# Substitutions in a minibinder against a Rothia thioesterase

The target is a thioesterase from Rothia.

Target sequence: MNAHQSTANPATSMTGESGLTVQVPPRWGDMDAYGHVNNVAILSLLEEARIAVFGPPPSSGQKPQNLPAPPIPLFETMPDGVQALIAEHGVRYLGQLPYTGEPLEVNVRIEKVSAASVRVGYSIYSPVDHAECVRAFTVLAFWDAPADRLSRLTPSSGSFWRSICRSTLTASR

Starting binder sequence: EVVYGYVYIRISRRGNEIDVDVYDVRPKKPKKKVSDPYDPDFELIFIGSVRARALSQDDLARAMKEALERSGFPPYEIYSN

Every structure and every effect on binding described here is a computed prediction, not a measurement.

## Design 1: E to D at position 1, Y to I at 6, V to P at 34

In the starting binder, E1 forms a salt bridge with target R135, Y6 lies against target V91 and R92, and V34 touches R92 and hydrogen-bonds to it through the backbone. With these substitutions, the design is predicted to bind less tightly than the start. The salt bridge, the hydrogen bond and position 6's contact with V91 disappear, and any of these losses could contribute.

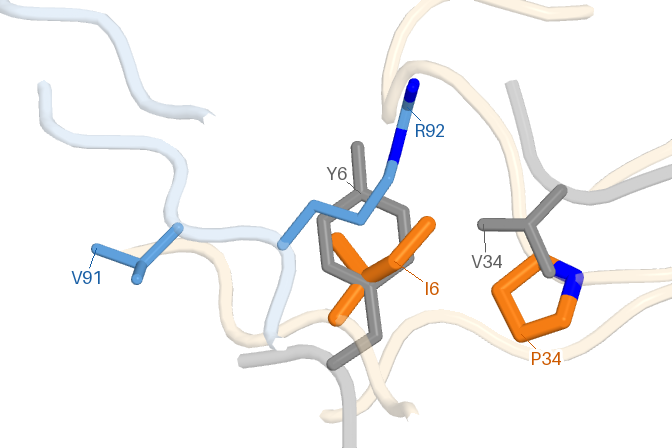
Y to I at position 6 and V to P at 34 (old side chains gray, new orange) beside target V91 and R92 (blue), with the old binder overlaid on the new pose. These views use one predicted model apiece and draw its polar contacts as dashes; the text goes by what most predictions agree on, which may be fewer bonds.

## Design 2: I to P at position 11

I11, in the binder's first strand, touches target I86 and A87 and pairs backbones with A87. Predicted binding falls sharply, and no reliable complex emerges. Proline lacks an amide hydrogen and constrains the backbone, so it probably disrupts strand pairing.

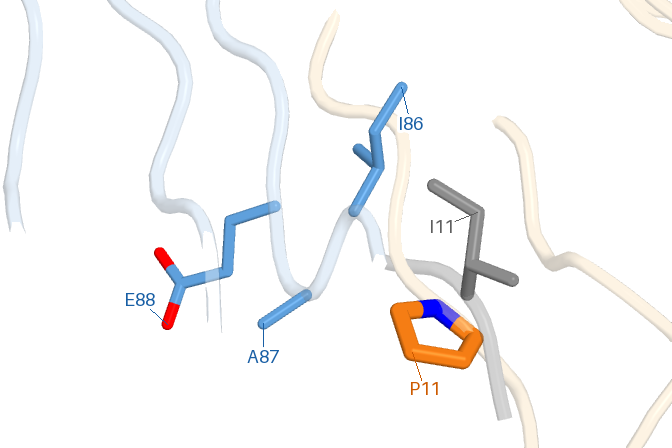
I to P at position 11, with target I86, A87 and E88.

## Design 3: V to I at position 2, I to V at 9, R to V at 13

Binder V2 grazes target L94. In the strand, I9 rests against and pairs with target H89, while R13 touches target L85 and hydrogen-bonds to the I86 backbone. The predicted verdict is a severely impaired binder. Its placement is uncertain, so contacts cannot identify the cause.

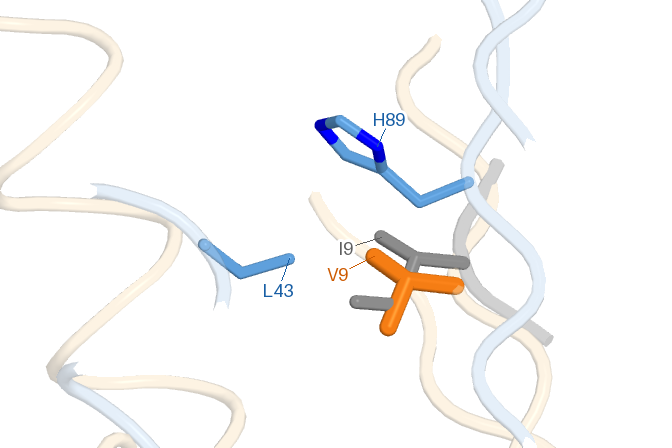
I to V at position 9, overlaid on the earlier pose, with target L43 and H89.

## Design 4: R to V at position 10, R to L at 13, Q to M at 57

Binder R10 and the helical Q57 only brush target A87 and E47, respectively, whereas R13 engages target L85 and I86. The variant is expected to bind far less tightly than the running best. It has no dependable pose, and the substitutions' effects cannot be separated.

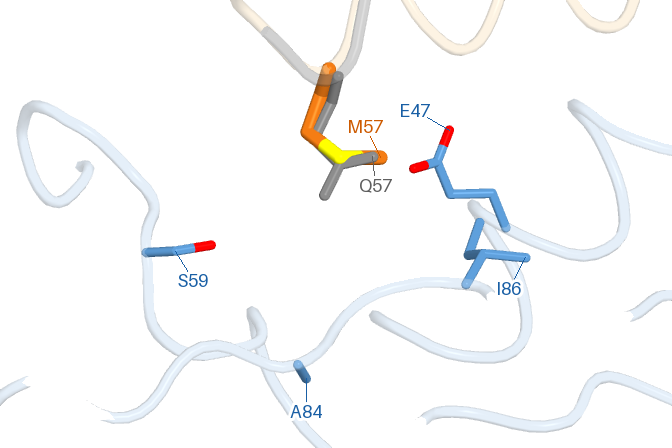
Q to M at position 57, overlaid on the earlier pose, with target E47, A84 and I86.

## Design 5: I to Q at position 9, P to Y at 37, L to I at 68

Binder I9 meets target H89, the loop residue P37 meets target F137, and the helical L68 meets target V40. In the modelled complex, the variant binds much less favorably. Q9 keeps only backbone pairing, Y37 lies against target R135 instead, and I68 has no lasting contact. Lost nonpolar packing is a plausible cause.

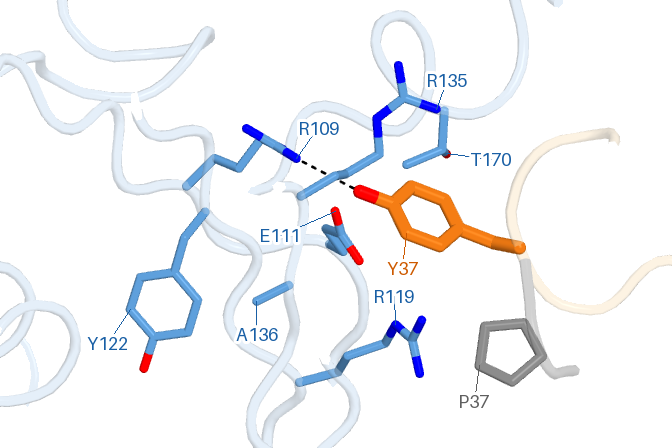
P to Y at position 37 near target R119 and R135, with the old binder overlaid on the new pose.

## Design 6: Y to N at position 8, I to Y at 9, Y to T at 76

Binder Y8 hydrogen-bonds to target E88 and touches F137, I9 contacts target H89, and Y76, in the second helix, contacts target Q96. Together, the substitutions are predicted to be detrimental. N8 still bonds to E88 and Y9 reaches target L43, but packing against F137 and Q96 is lost, as is binder D36's salt bridge to target R119. The losses apparently outweigh the gains.

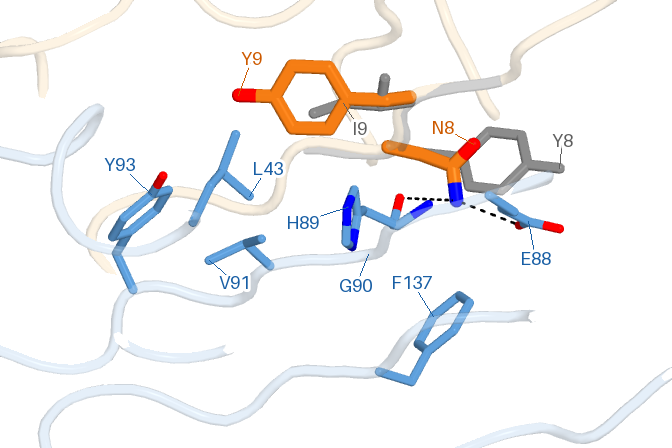
Y to N at position 8 and I to Y at 9, with target L43, E88, H89 and F137.

## Design 7: R to K at position 13, K to I at 65, S to L at 80

Binder R13 engages target L85 and I86, while in the helices K65 touches target V40 and S80 skims target Q96. This design is predicted to bind far less tightly than the running best. K13 shifts to target W143, I65 stays against V40, and L80 makes no stable contact. The shift at 13 may matter, but it is not tested alone.

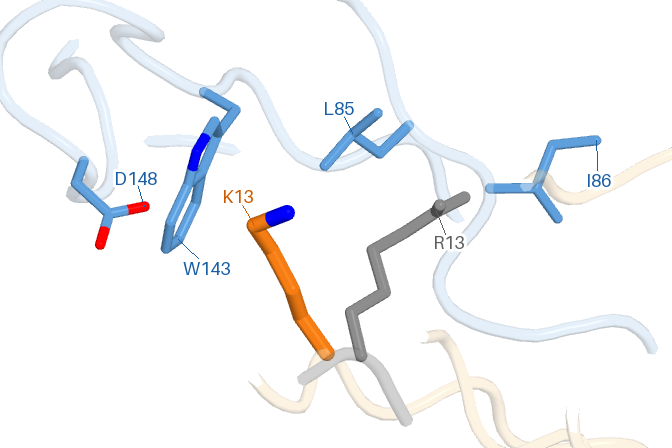
R to K at position 13, with target L85, I86 and W143.

## Design 8: V to P at position 34

The binder's loop residue V34 touches and hydrogen-bonds to target R92. Predicted binding is essentially unchanged. P34 merely grazes R92, so that bond seems dispensable, and the decline in design 1 more likely involves position 1 or 6.

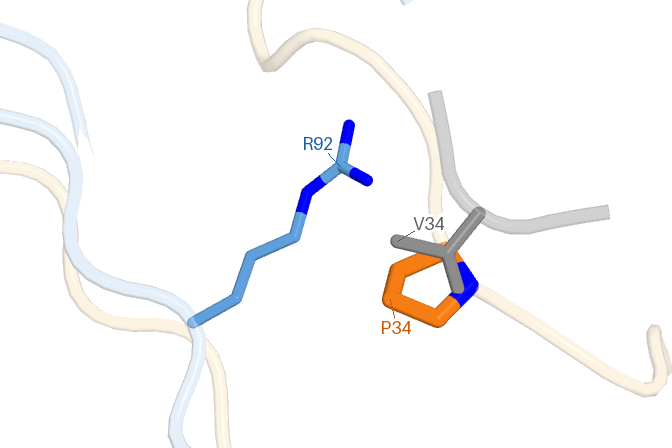
V to P at position 34, with target R92.

## Design 9: Y to W at position 8, Y to F at 38, L to K at 60

Binder Y8 and Y38 both hydrogen-bond to target E88, and the helical L60 rests on target I86. The computed verdict is an impaired binder. W8 keeps its bond but leaves target F137, F38 lacks the bonding hydroxyl, and K60 leaves I86. A poorly satisfied carboxylate or a charge near a nonpolar surface could be responsible.

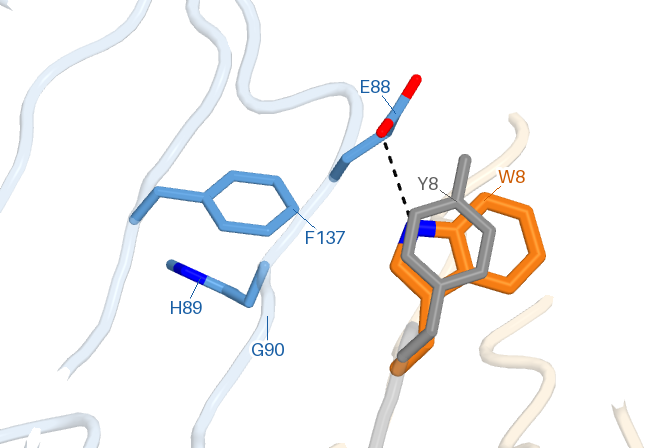
Y to W at position 8, with target E88, H89 and F137.

## Design 10: Y to P at position 8

Binder Y8 reaches target E88 and F137 from the middle of the paired strand. The variant is expected to bind far more weakly than the running best. No trustworthy pose results, probably because proline both distorts the strand and removes the tyrosine's contacts.

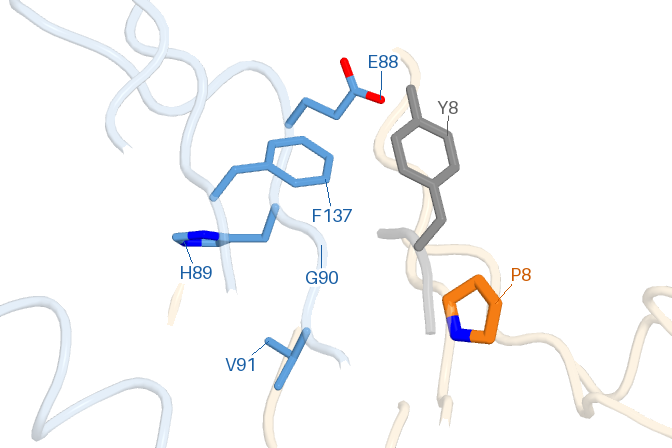
Y to P at position 8, with target E88, H89 and F137.

## Design 11: E to D at position 1, R to V at 13, L to F at 60

Binder E1 pairs with target R135, R13 with target L85 and I86, and L60 also touches I86. Modelled binding is much less favorable. The salt bridge goes, V13 scarcely reaches L85, F60 moves onto L85, and binder M64 leaves target L43. The bulky ring may displace the helix, though the other substitutions could matter as much.

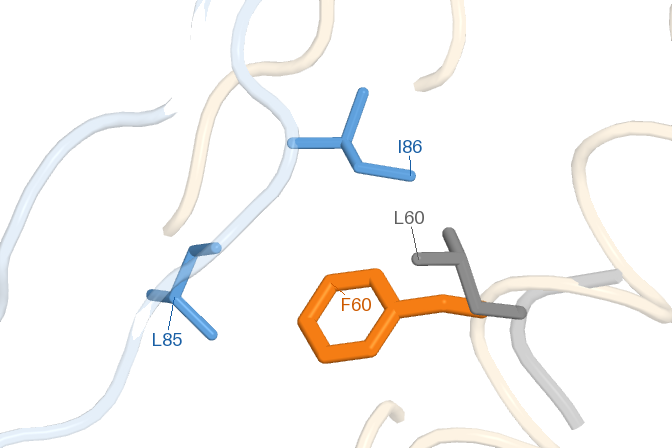
L to F at position 60, with target L85 and I86.

## Design 12: A to L at position 61

A61, in the binder's first helix, has no persistent target contact. The substitution is predicted to be beneficial, and this design becomes the running best. L61 settles against target L43 and S44, probably filling space that alanine leaves empty. Binder I9 gains contact with L43 as M64 loses it, and binder K65 hydrogen-bonds to S44. Binder D58, however, now lies near the like-charged target E47.

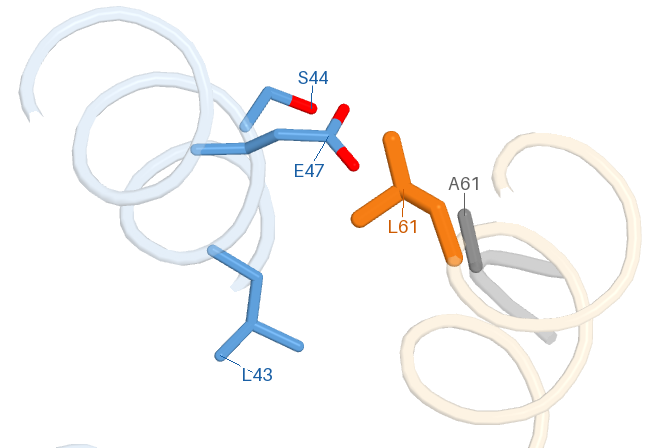
A to L at position 61, with target L43, S44 and E47.

## Design 13: V to L at position 2, Y to K at 8, I to E at 11

Binder V2 brushes target L94, Y8 engages target E88 and F137, and I11 covers target I86 and A87. The variant is predicted to bind far less tightly than the running best. It cannot be placed reliably, perhaps because charged side chains are poor replacements for the strand's aromatic and aliphatic ones.

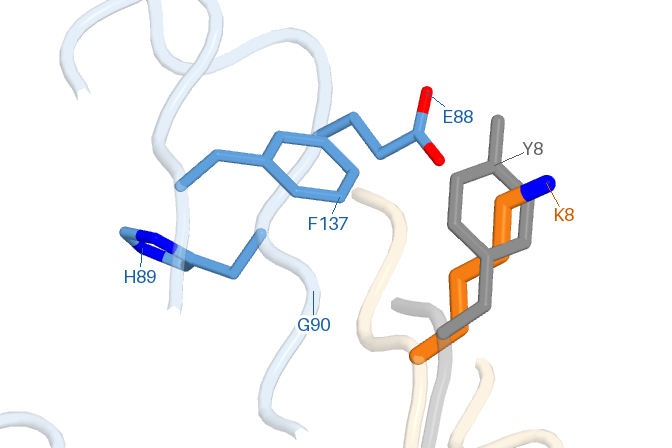
Y to K at position 8, with target E88, H89 and F137.

## Design 14: D to A at position 58, L to T at 60, P to D at 74

Binder D58 sits near target E47, L60 touches target I86, and the loop residue P74 grazes target N39. Predicted binding increases, and all three substitutions are carried forward with L61. A58 removes the like-charge pairing, T60 still touches I86, and D74 has no steady partner. Binder Q57 now hydrogen-bonds to target R50 and the A84 backbone, although binder D36 loses its salt bridge. Relief of repulsion is a likely contributor, but no design isolates it.

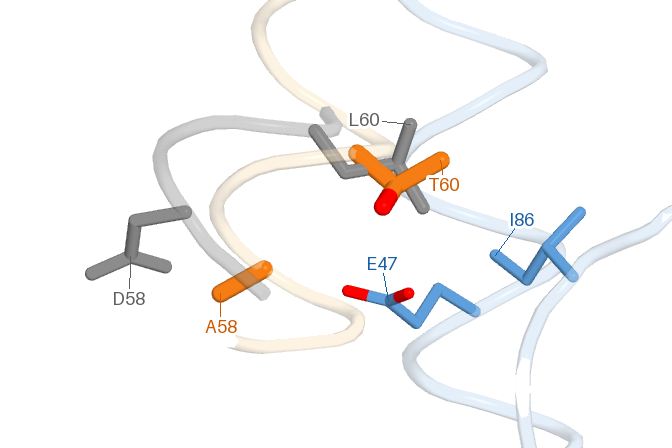
D to A at position 58 and L to T at 60, with target E47 and I86.

## Design 15: Q to G at position 57

Besides making those hydrogen bonds, binder Q57 lies against target P57 and I86. The prediction is an equivalent binder, and Q57 stays. G57 only skims target E47, and binder T60 leaves I86. The contacts do not explain this tolerance, which cautions against crediting Q57 for the previous gain.

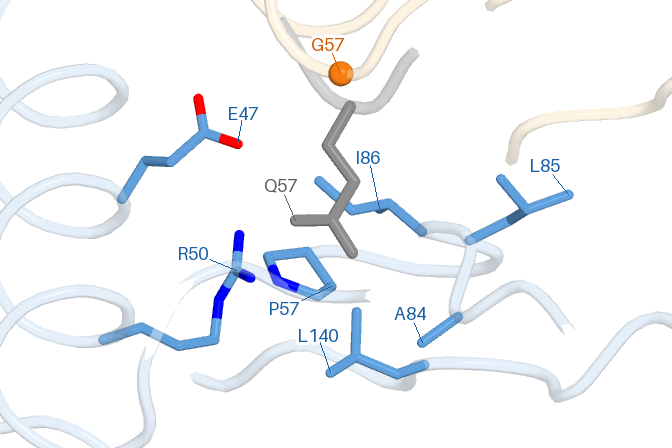
Q to G at position 57, with target E47, R50, P57, A84 and I86.

## Design 16: R to F at position 13

Binder R13 touches target L85 and hydrogen-bonds to the I86 backbone. The variant is expected to bind about as tightly as the running best, which keeps R13. F13 lies against both target residues, so ring packing may compensate for the lost bond.

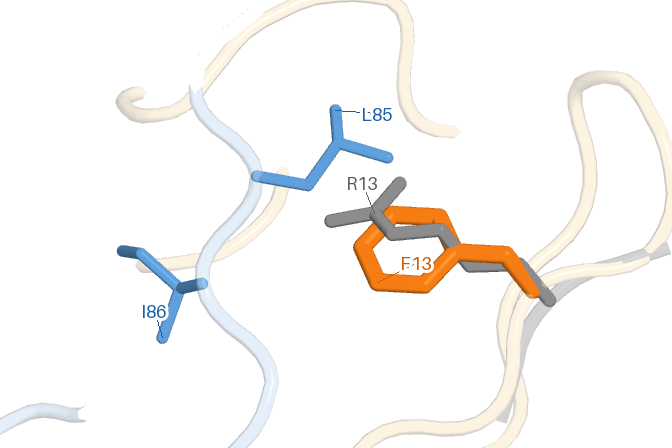
R to F at position 13, with target L85 and I86.

## Design 17: L to F at position 68

Binder L68 contacts target V40 and L43. In the modelled complex, the variant binds about as favorably, and L68 is retained. F68 also reaches target Y93, but binder F73 loses target N39 and Y93, and binder V7 loses its packing against target V91. Gains and losses appear to cancel.

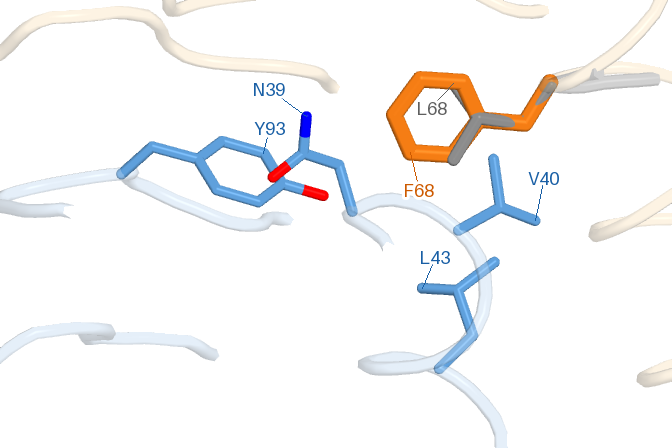
L to F at position 68, with target N39, V40, L43 and Y93.

## The overall best design

Design 14 ranks highest and is predicted to bind far better than the start, with a confidently modelled interface. It carries D to A at position 58, L to T at 60, A to L at 61 and P to D at 74.

Final sequence: EVVYGYVYIRISRRGNEIDVDVYDVRPKKPKKKVSDPYDPDFELIFIGSVRARALSQADTLRAMKEALERSGFDPYEIYSN

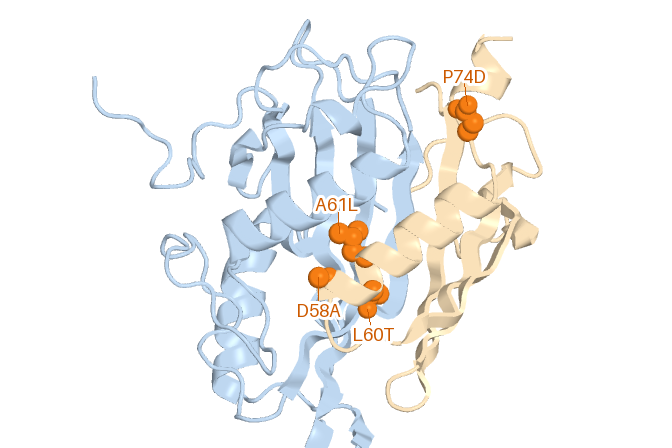
The final complex, with the target pale blue, the binder pale orange and side chains that differ from the start as orange spheres.

## What this target wants from a binder

The predictions favor a binder strand, spanning positions 4 to 11, that pairs backbones with target Y93, V91, H89 and A87. Its preferred side chains are tyrosine at 8, which joins binder Y38 in bonding to target E88, and isoleucine at 9 and 11, although much of this evidence comes from combined substitutions. At binder position 13, arginine and phenylalanine serve about equally against target L85 and I86.

On the binder's first helix, the clearest preference is leucine over alanine at 61, against target L43 and S44. The favored designs also have leucine or threonine at 60 and a large nonpolar residue at 68, facing target V40. The hydrogen bonds from binder positions 34 and 57 appear optional.

The predictions argue most directly against proline at strand positions 8 and 11. More tentatively, they disfavor charges at those positions and an acidic residue at 58, beside target E47.